The target is the H/ACA RNA-protein complex protein Gar1 from Fervidicoccus fontis: MVKVLLKKLGVIEKVATNNLLLVKITDSKNIPNIGNRVLLPDFRGFGKVMDVIGNVNNPYAVIKPFKKEEDLSKYIGQVLLVDERTFTSRKKK

We start from this 78-residue minibinder: SEEPSEEEKERIRRRIYEIQRKAFGPLPEPPTVKRAIRFLERLLELFESGELEPELAKVFGELISIDEIRSYLAILNQ

Computed backbone of the complex, before any changes:
Amino acid sequence: MVKVLLKKLGVIEKVATNNLLLVKITDSKNIPNIGNRVLLPDFRGFGKVMDVIGNVNNPYAVIKPFKKEEDLSKYIGQVLLVDERTFTSRKKK
Amino acid sequence: SEEPSEEEKERIRRRIYEIQRKAFGPLPEPPTVKRAIRFLERLLELFESGELEPELAKVFGELISIDEIRSYLAILNQ
Repeated sequence: MVKVLLKKLGVIEKVATNNLLLVKITDSKNIPNIGNRVLLPDFRGFGKVMDVIGNVNNPYAVIKPFKKEEDLSKYIGQVLLVDERTFTSRKKK
Repeated sequence: SEEPSEEEKERIRRRIYEIQRKAFGPLPEPPTVKRAIRFLERLLELFESGELEPELAKVFGELISIDEIRSYLAILNQ
């Protein structure tokens, strides 16, 4: 019963330290899980969710790109997608 | 035979780029033929499986149909 659900994660807002990106989460009621794959808008794999930070009204996803790059600032303003691999047993309460 | 010209493949590449930009805003570069094929294959799979979030499915559904996706793939894969 596990389904992969692809959805918009949000927009890359800033570059963080250690080759990380901060993505402002578009839908605060659908927070990604740590480890979810993150894709470019053309569905290429981009990286993974390392953490979710911020407050309930302004959550941010911390993304680690798969490819190491010296200048991540070129990605600011880019929409990312998340491949939500939701294991139903983990979400049942 | 209806094998496509390079000009028709280029037209489809530009159409795919326009769809991506309309759905998500600016992209750093247009897709290569190979990337356009991979995009269409994945989009088709997502449409057919229902694994695309409803809001995103609506956005793409307004931009391209399953029949168009199949047609473009047939041309690009020649």

The site on Gar1 has three parts: a strand running through V4, L6 and K7, a loop carrying P41, D42, F43 and R44, and another strand bearing V79 and L81. The binder's first helix lies against target P41, D42, V79 and L81, its second and third helices gather around F43, and the loop joining those two helices makes backbone hydrogen bonds with target L6.

None of these binders has been made or assayed, so every structure and every effect on binding is a prediction. Each design is compared with the template, meaning the best sequence so far.

We begin with Q20K, in the binder's first helix, where the glutamine rests against target D42. Predicted binding is weaker, and the model finds no reliable placement for the binder. Lysine beside aspartate may look like a ready salt bridge, but without a trustworthy structure we cannot say what becomes of it.

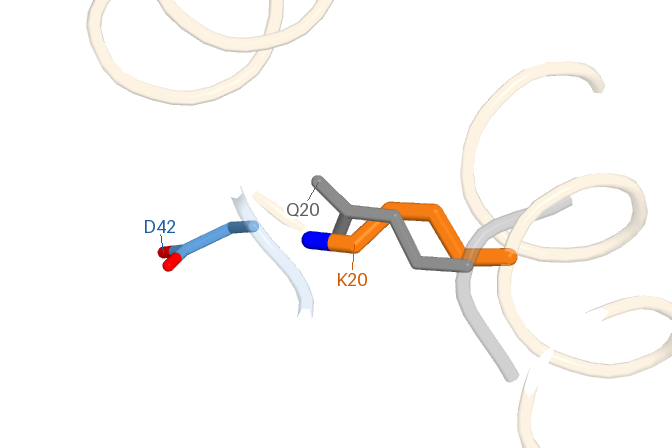
Q20K beside target D42, with the old side chain in gray, the new one in orange and target residues in blue. Here and below, any dashes link polar atoms that lie close in one sampled model; the text follows the consensus of the predictions, so the two can differ.

P26N changes a proline that follows the first helix and only grazes target Q78. Predicted affinity is essentially unchanged, and we keep the template. The asparagine brushes target G77 and Q78, while binder E51 loses touch with target K3. This side chain seems to contribute little.

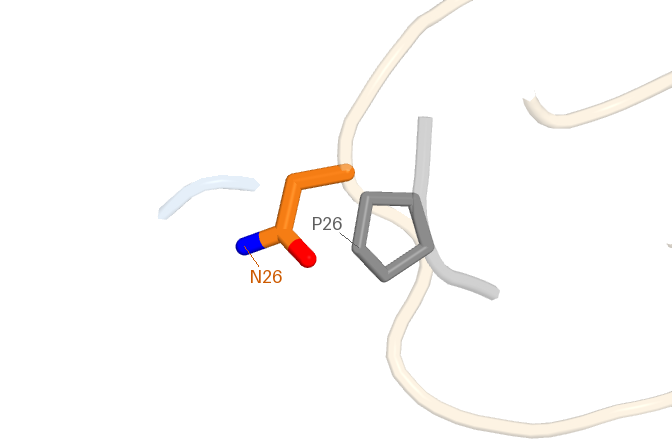
P26N, with no target residue near enough to be drawn.

Now consider E51S, in the loop between the second and third helices. The glutamate lies against target K3 and V4, and its backbone hydrogen-bonds to L6. Predicted binding is stronger. Serine keeps the link to L6 and forms a hydrogen bond to the backbone of V4, so a short polar side chain may suit the edge of this strand better than a long charged one. E51S joins the template.

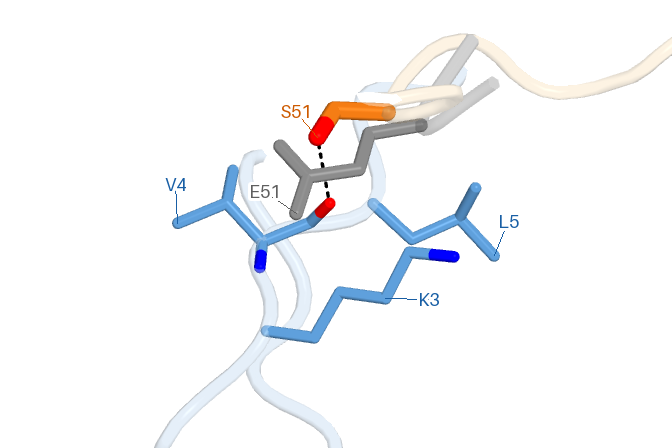
E51S with target K3, V4 and L5.

Back in the first helix, F24W replaces a phenylalanine that sits on the nonpolar patch of target P41, V79 and L81. The mutation is predicted to impair binding. Tryptophan holds those contacts, reaches F43 and hydrogen-bonds to the backbone of P41, but binder F60 comes away from F43. The larger ring may crowd its neighbors.

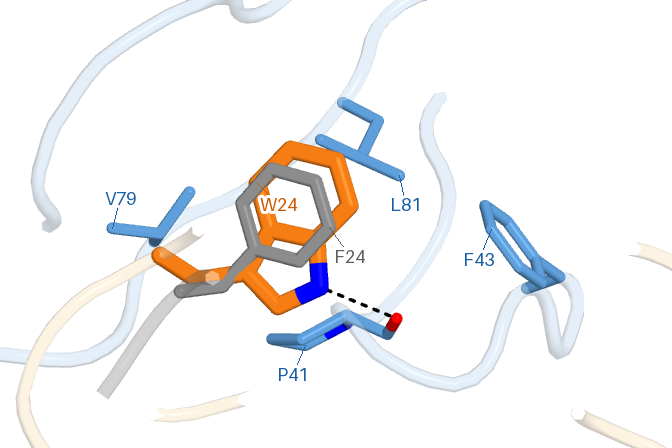
F24W among target P41, F43, V79 and L81.

L56R is in the third helix, where the leucine touches target L6 and K7. Predicted affinity falls sharply. The arginine finds no lasting partner, and binder F60 leaves target F43. A likely reason is that nonpolar packing has been traded for a positive charge near a lysine.

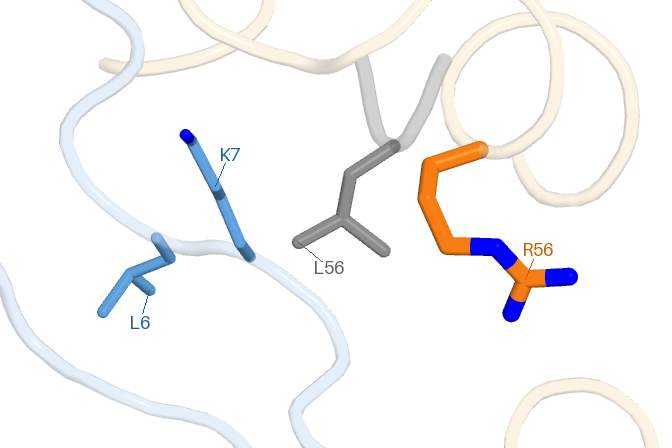
L56R near target L6 and K7.

With L46I we move to the second helix and a leucine that leans on target F43. Predicted binding is weaker. Isoleucine still reaches F43, and binder Q20 and L52 pick up contacts with target D42 and L5, but S51 and E53 lose their hydrogen bonds to the target strand. Branching close to the backbone may disturb the helix and the loop that follows it.

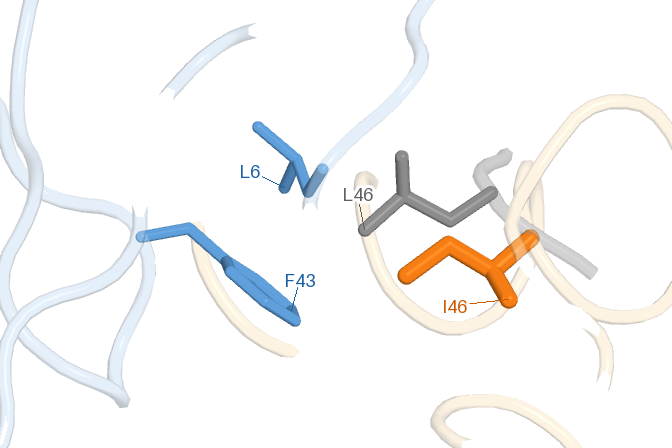
L46I with target L6 and F43.

E53W alters a loop residue that lies against target K7 and pairs with L6 through its backbone. Here predicted affinity falls. Tryptophan preserves both interactions and extends to target L5 and N30, so the contacts alone do not explain the result. Losing a negative charge near K7 may play a part.

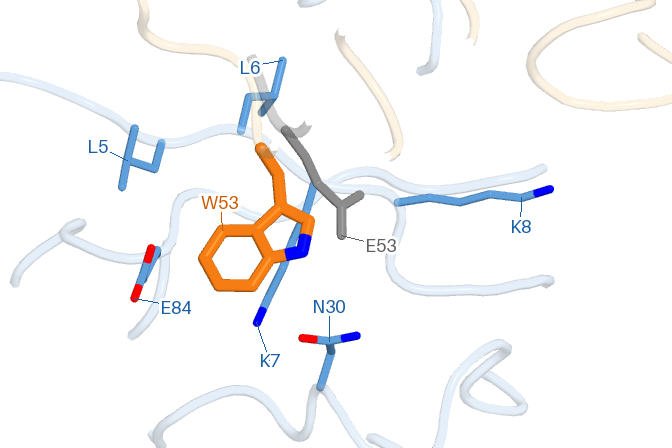
E53W with target L5, L6, K7, K8, N30 and E84.

The next design is F39L/G50Y. F39, in the second helix, covers target D42 and F43, while the loop residue G50 just brushes K3. Together they are predicted to impair binding. Leucine keeps the same partners, tyrosine makes no stable contact, and binder E53 now touches target L5. The cost could lie in losing the aromatic ring or the flexible glycine; we cannot separate them.

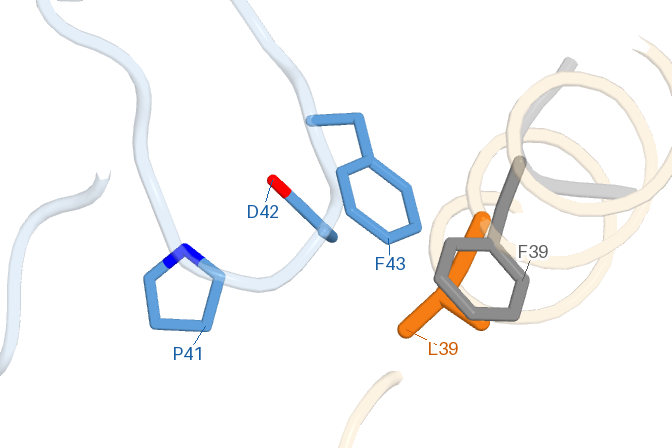
F39L with target P41, D42 and F43.

In Q20Y/L46M, the glutamine being replaced is only lightly in touch with target D42, and the leucine rests on F43. Predicted binding is much weaker. No dependable pose emerges, which leaves us no contacts to interpret and no way to divide the effect between the mutations.

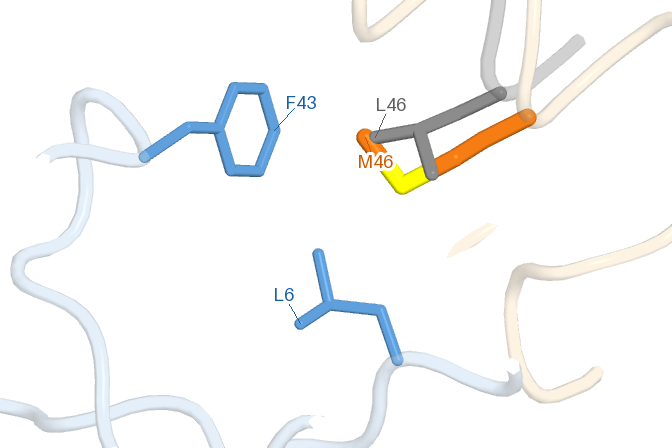
L46M with target L6 and F43.

S51W takes the serine that hydrogen-bonds to the backbones of target V4 and L6 and makes it a tryptophan. Predicted affinity drops. The ring lies against target V2 and L5, the backbone pairs with L5 and L6, and the bond to V4 disappears as the binder shifts. Apparently this much bulk cannot fit without moving the whole arrangement.

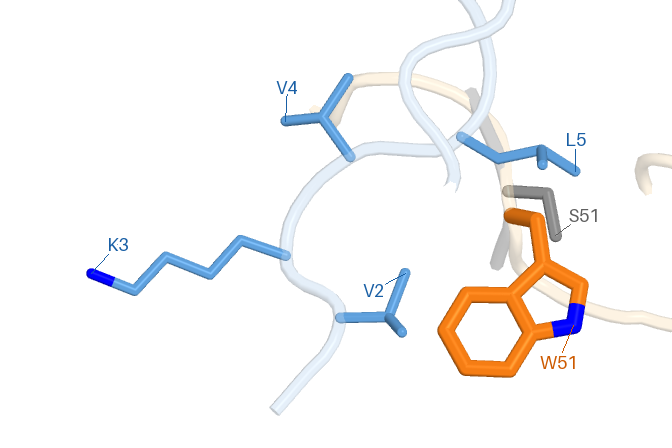
S51W with target V2, K3, V4 and L5.

F24I returns us to the phenylalanine on target P41, V79 and L81. This mutation is predicted to improve binding. Isoleucine covers the same patch and touches F43 too. The backbone of binder A23 gains a hydrogen bond to target K8, though binder L56 lets go of K7. Taken with the tryptophan result, this suggests that a compact hydrophobe lets the helix settle more comfortably. We carry F24I forward.

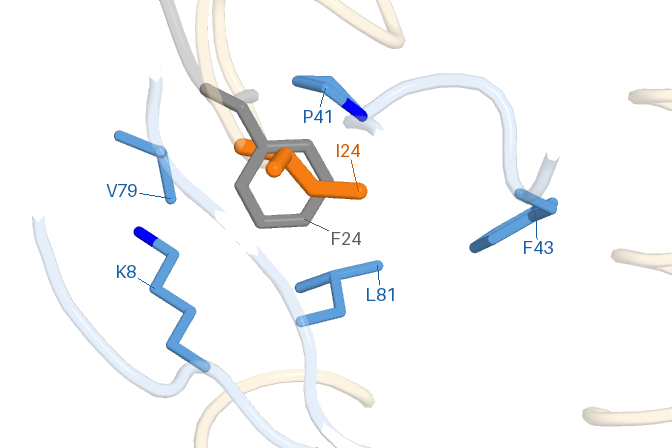
F24I with target K8, P41, F43, V79 and L81.

Just beyond that helix comes G25F/P26Q. Both original residues skim target P41, and the proline also skims Q78. Predicted affinity falls steeply. Phenylalanine does reach target V79, and glutamine lies against G77 with a backbone hydrogen bond to Q78, but the bond from binder A23 to K8 is lost. Since asparagine was tolerated at 26, we might suspect that the turn needs its glycine, although this design does not isolate it.

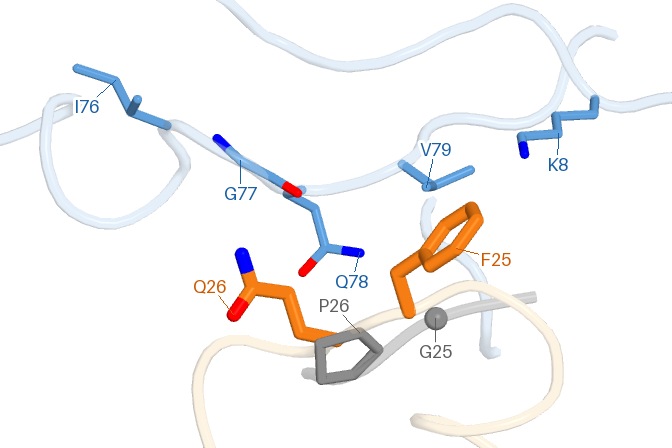
G25F/P26Q with target K8, I76, G77, Q78 and V79.

L46V shortens a leucine that, in the current template, touches both target L6 and F43. Predicted binding is weaker. Valine loses F43 and hardly reaches L6. It is probably too short to span them, and it shares isoleucine's branching near the backbone.

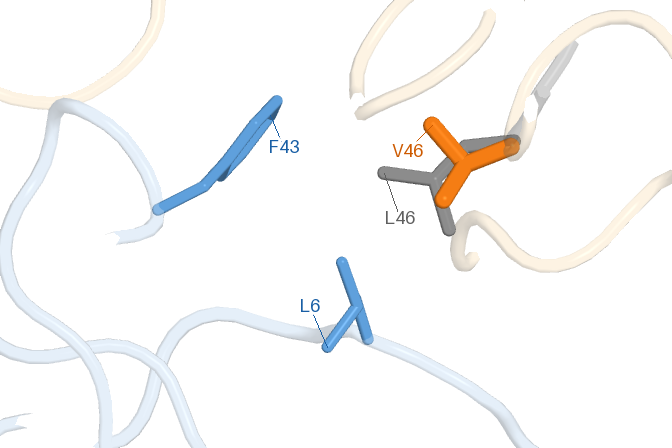
L46V with target L6 and F43.

F60Y adds a hydroxyl to the third-helix phenylalanine that meets target F43. The change is predicted to impair binding. The ring stays on F43, but binder A23 loses its hydrogen bond to target K8. Perhaps a polar group is poorly accommodated in this nonpolar cluster.

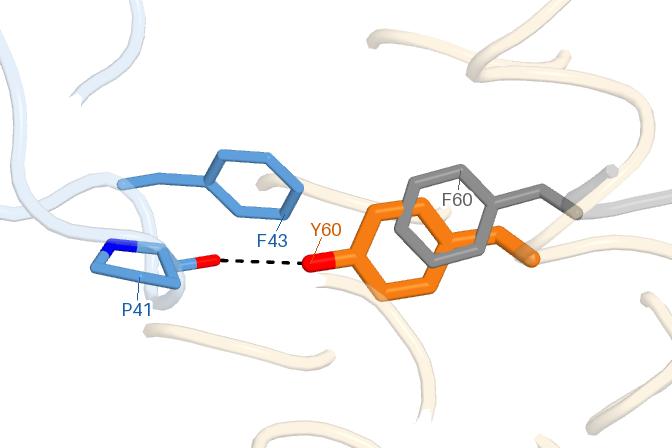
F60Y with target P41 and F43.

Now take R35I/L52V. R35, in the second helix, lies against target R44 despite their like charges, and L52 rests on target L6. Predicted binding is far weaker, and the model cannot place the binder with any certainty. Both new side chains branch near the backbone, but we cannot tell whether one or both cause the loss.

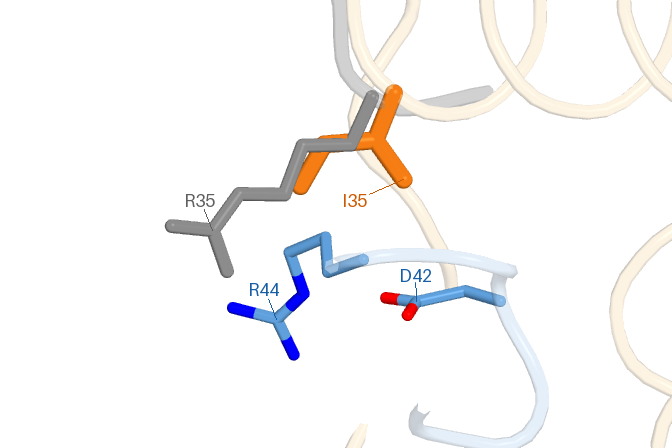
R35I with target D42 and R44.

R35N changes only that arginine next to target R44. Predicted affinity stays about level, and the template is unchanged. Asparagine makes just glancing contact with D42 and R44. Relief from charge repulsion may offset the lost packing, or the position may simply matter little.

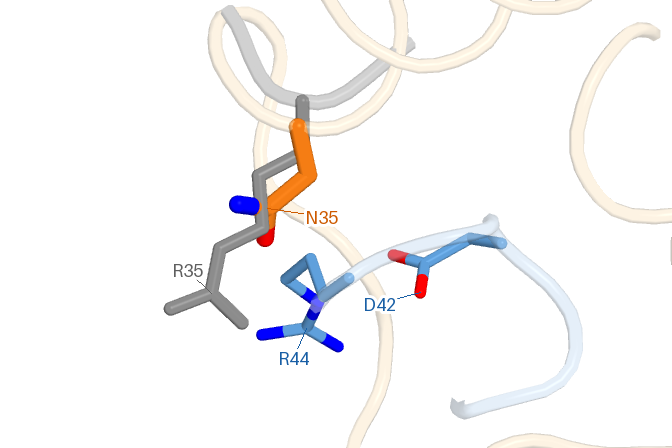
R35N with target D42 and R44.

Q20I/L46Y changes the glutamine that now lies on target P41 and D42, along with the leucine spanning L6 and F43. Predicted affinity rises. Each new residue keeps its predecessor's partners. Elsewhere, binder P28 settles onto target L40 and binder R35 forms a salt bridge with D42, while the A23 bond to K8 goes. Isoleucine may suit the nonpolar proline ring, and tyrosine may better fill the space between L6 and F43, but the gain belongs to the pair. Both enter the template.

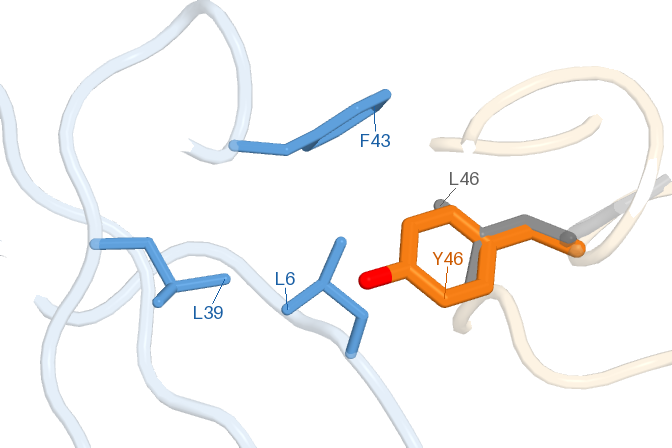
L46Y with target L6, L39 and F43.

F39S/F60Y changes two phenylalanines that contact target F43, the first of which also covers D42. Predicted binding is weaker. Serine retains only D42, tyrosine remains on F43, and binder L56 gains contact with target L6. Uncovering part of F43 is a plausible cost, but F60Y was unfavorable alone, so the serine's share is uncertain.

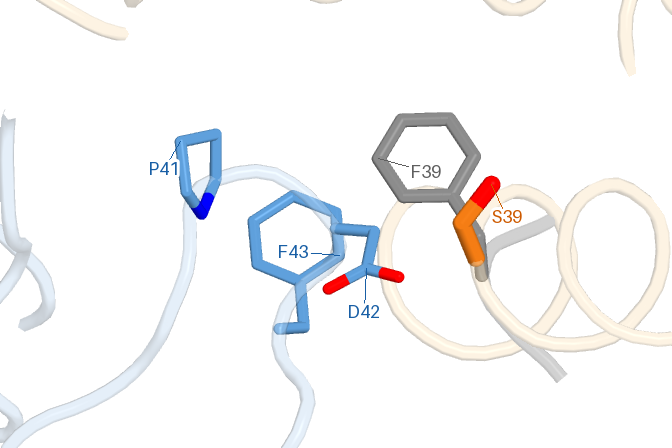
F39S with target P41, D42 and F43.

I20Q/E53S restores glutamine where isoleucine meets target P41 and D42, and replaces the glutamate that lies on K7 and pairs with L6. The combination is predicted to impair binding. Serine keeps those interactions and adds a hydrogen bond to the L6 backbone, and binder L56 touches L6 and K7. Glutamine, however, loses P41, and binder P28 lifts off target L40 and Y75. Poorer packing there or the missing negative charge could be responsible, and the template stands.

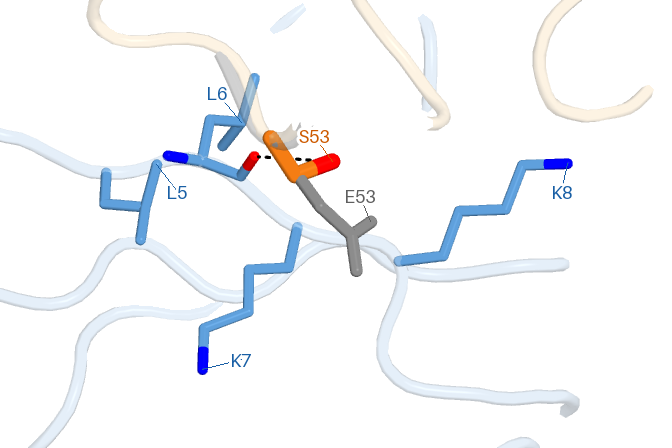
E53S with target L5, L6, K7 and K8.

The best design overall carries Q20I/F24I/L46Y/E51S. Its predicted binding is much stronger than that of the starting sequence, and its interface is modelled with confidence.

Here is its sequence: SEEPSEEEKERIRRRIYEIIRKAIGPLPEPPTVKRAIRFLERLLEYFESGSLEPELAKVFGELISIDEIRSYLAILNQ

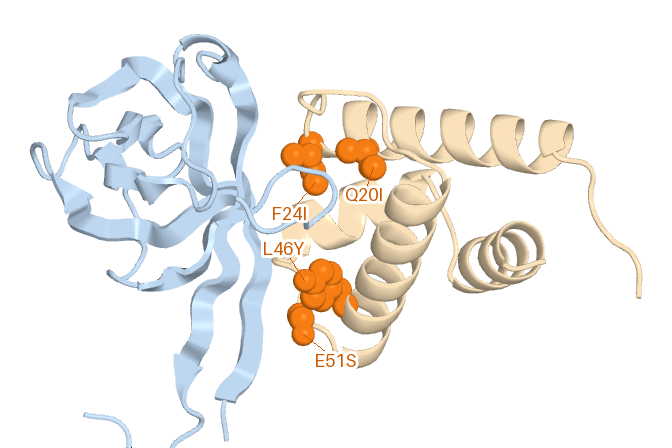
The final complex, with the target in pale blue, the binder in pale orange and the side chains that differ from the start as orange spheres.

So what does Gar1 want from a binder? The predictions favor a nonpolar cradle for target F43, built from binder F39, R42, L43, Y46 and F60. Position 60 does better as phenylalanine than tyrosine. Position 46 appears to need enough reach for both L6 and F43, without the early branching of valine or isoleucine. On target P41, V79 and L81, they favor compact isoleucine at binder position 24 over the aromatic rings tried. Isoleucine at 20 also fits against P41, though its support comes only from paired mutations.

Along the target strand, they favor preserving the backbone hydrogen bonds from binder positions 51 and 53 to L6, with a small polar residue at 51, glutamate at 53 and leucines at 52 and 56. Binder positions 26 and 35 each tolerate asparagine. The predictions argue against positive charge at 20 or 56, tryptophan at 24, 51 or 53, and probably bulky replacements for the loop glycines. Several designs gain contacts and still lose predicted affinity, so a new contact is worth having mainly when the surrounding packing and backbone pairing survive it.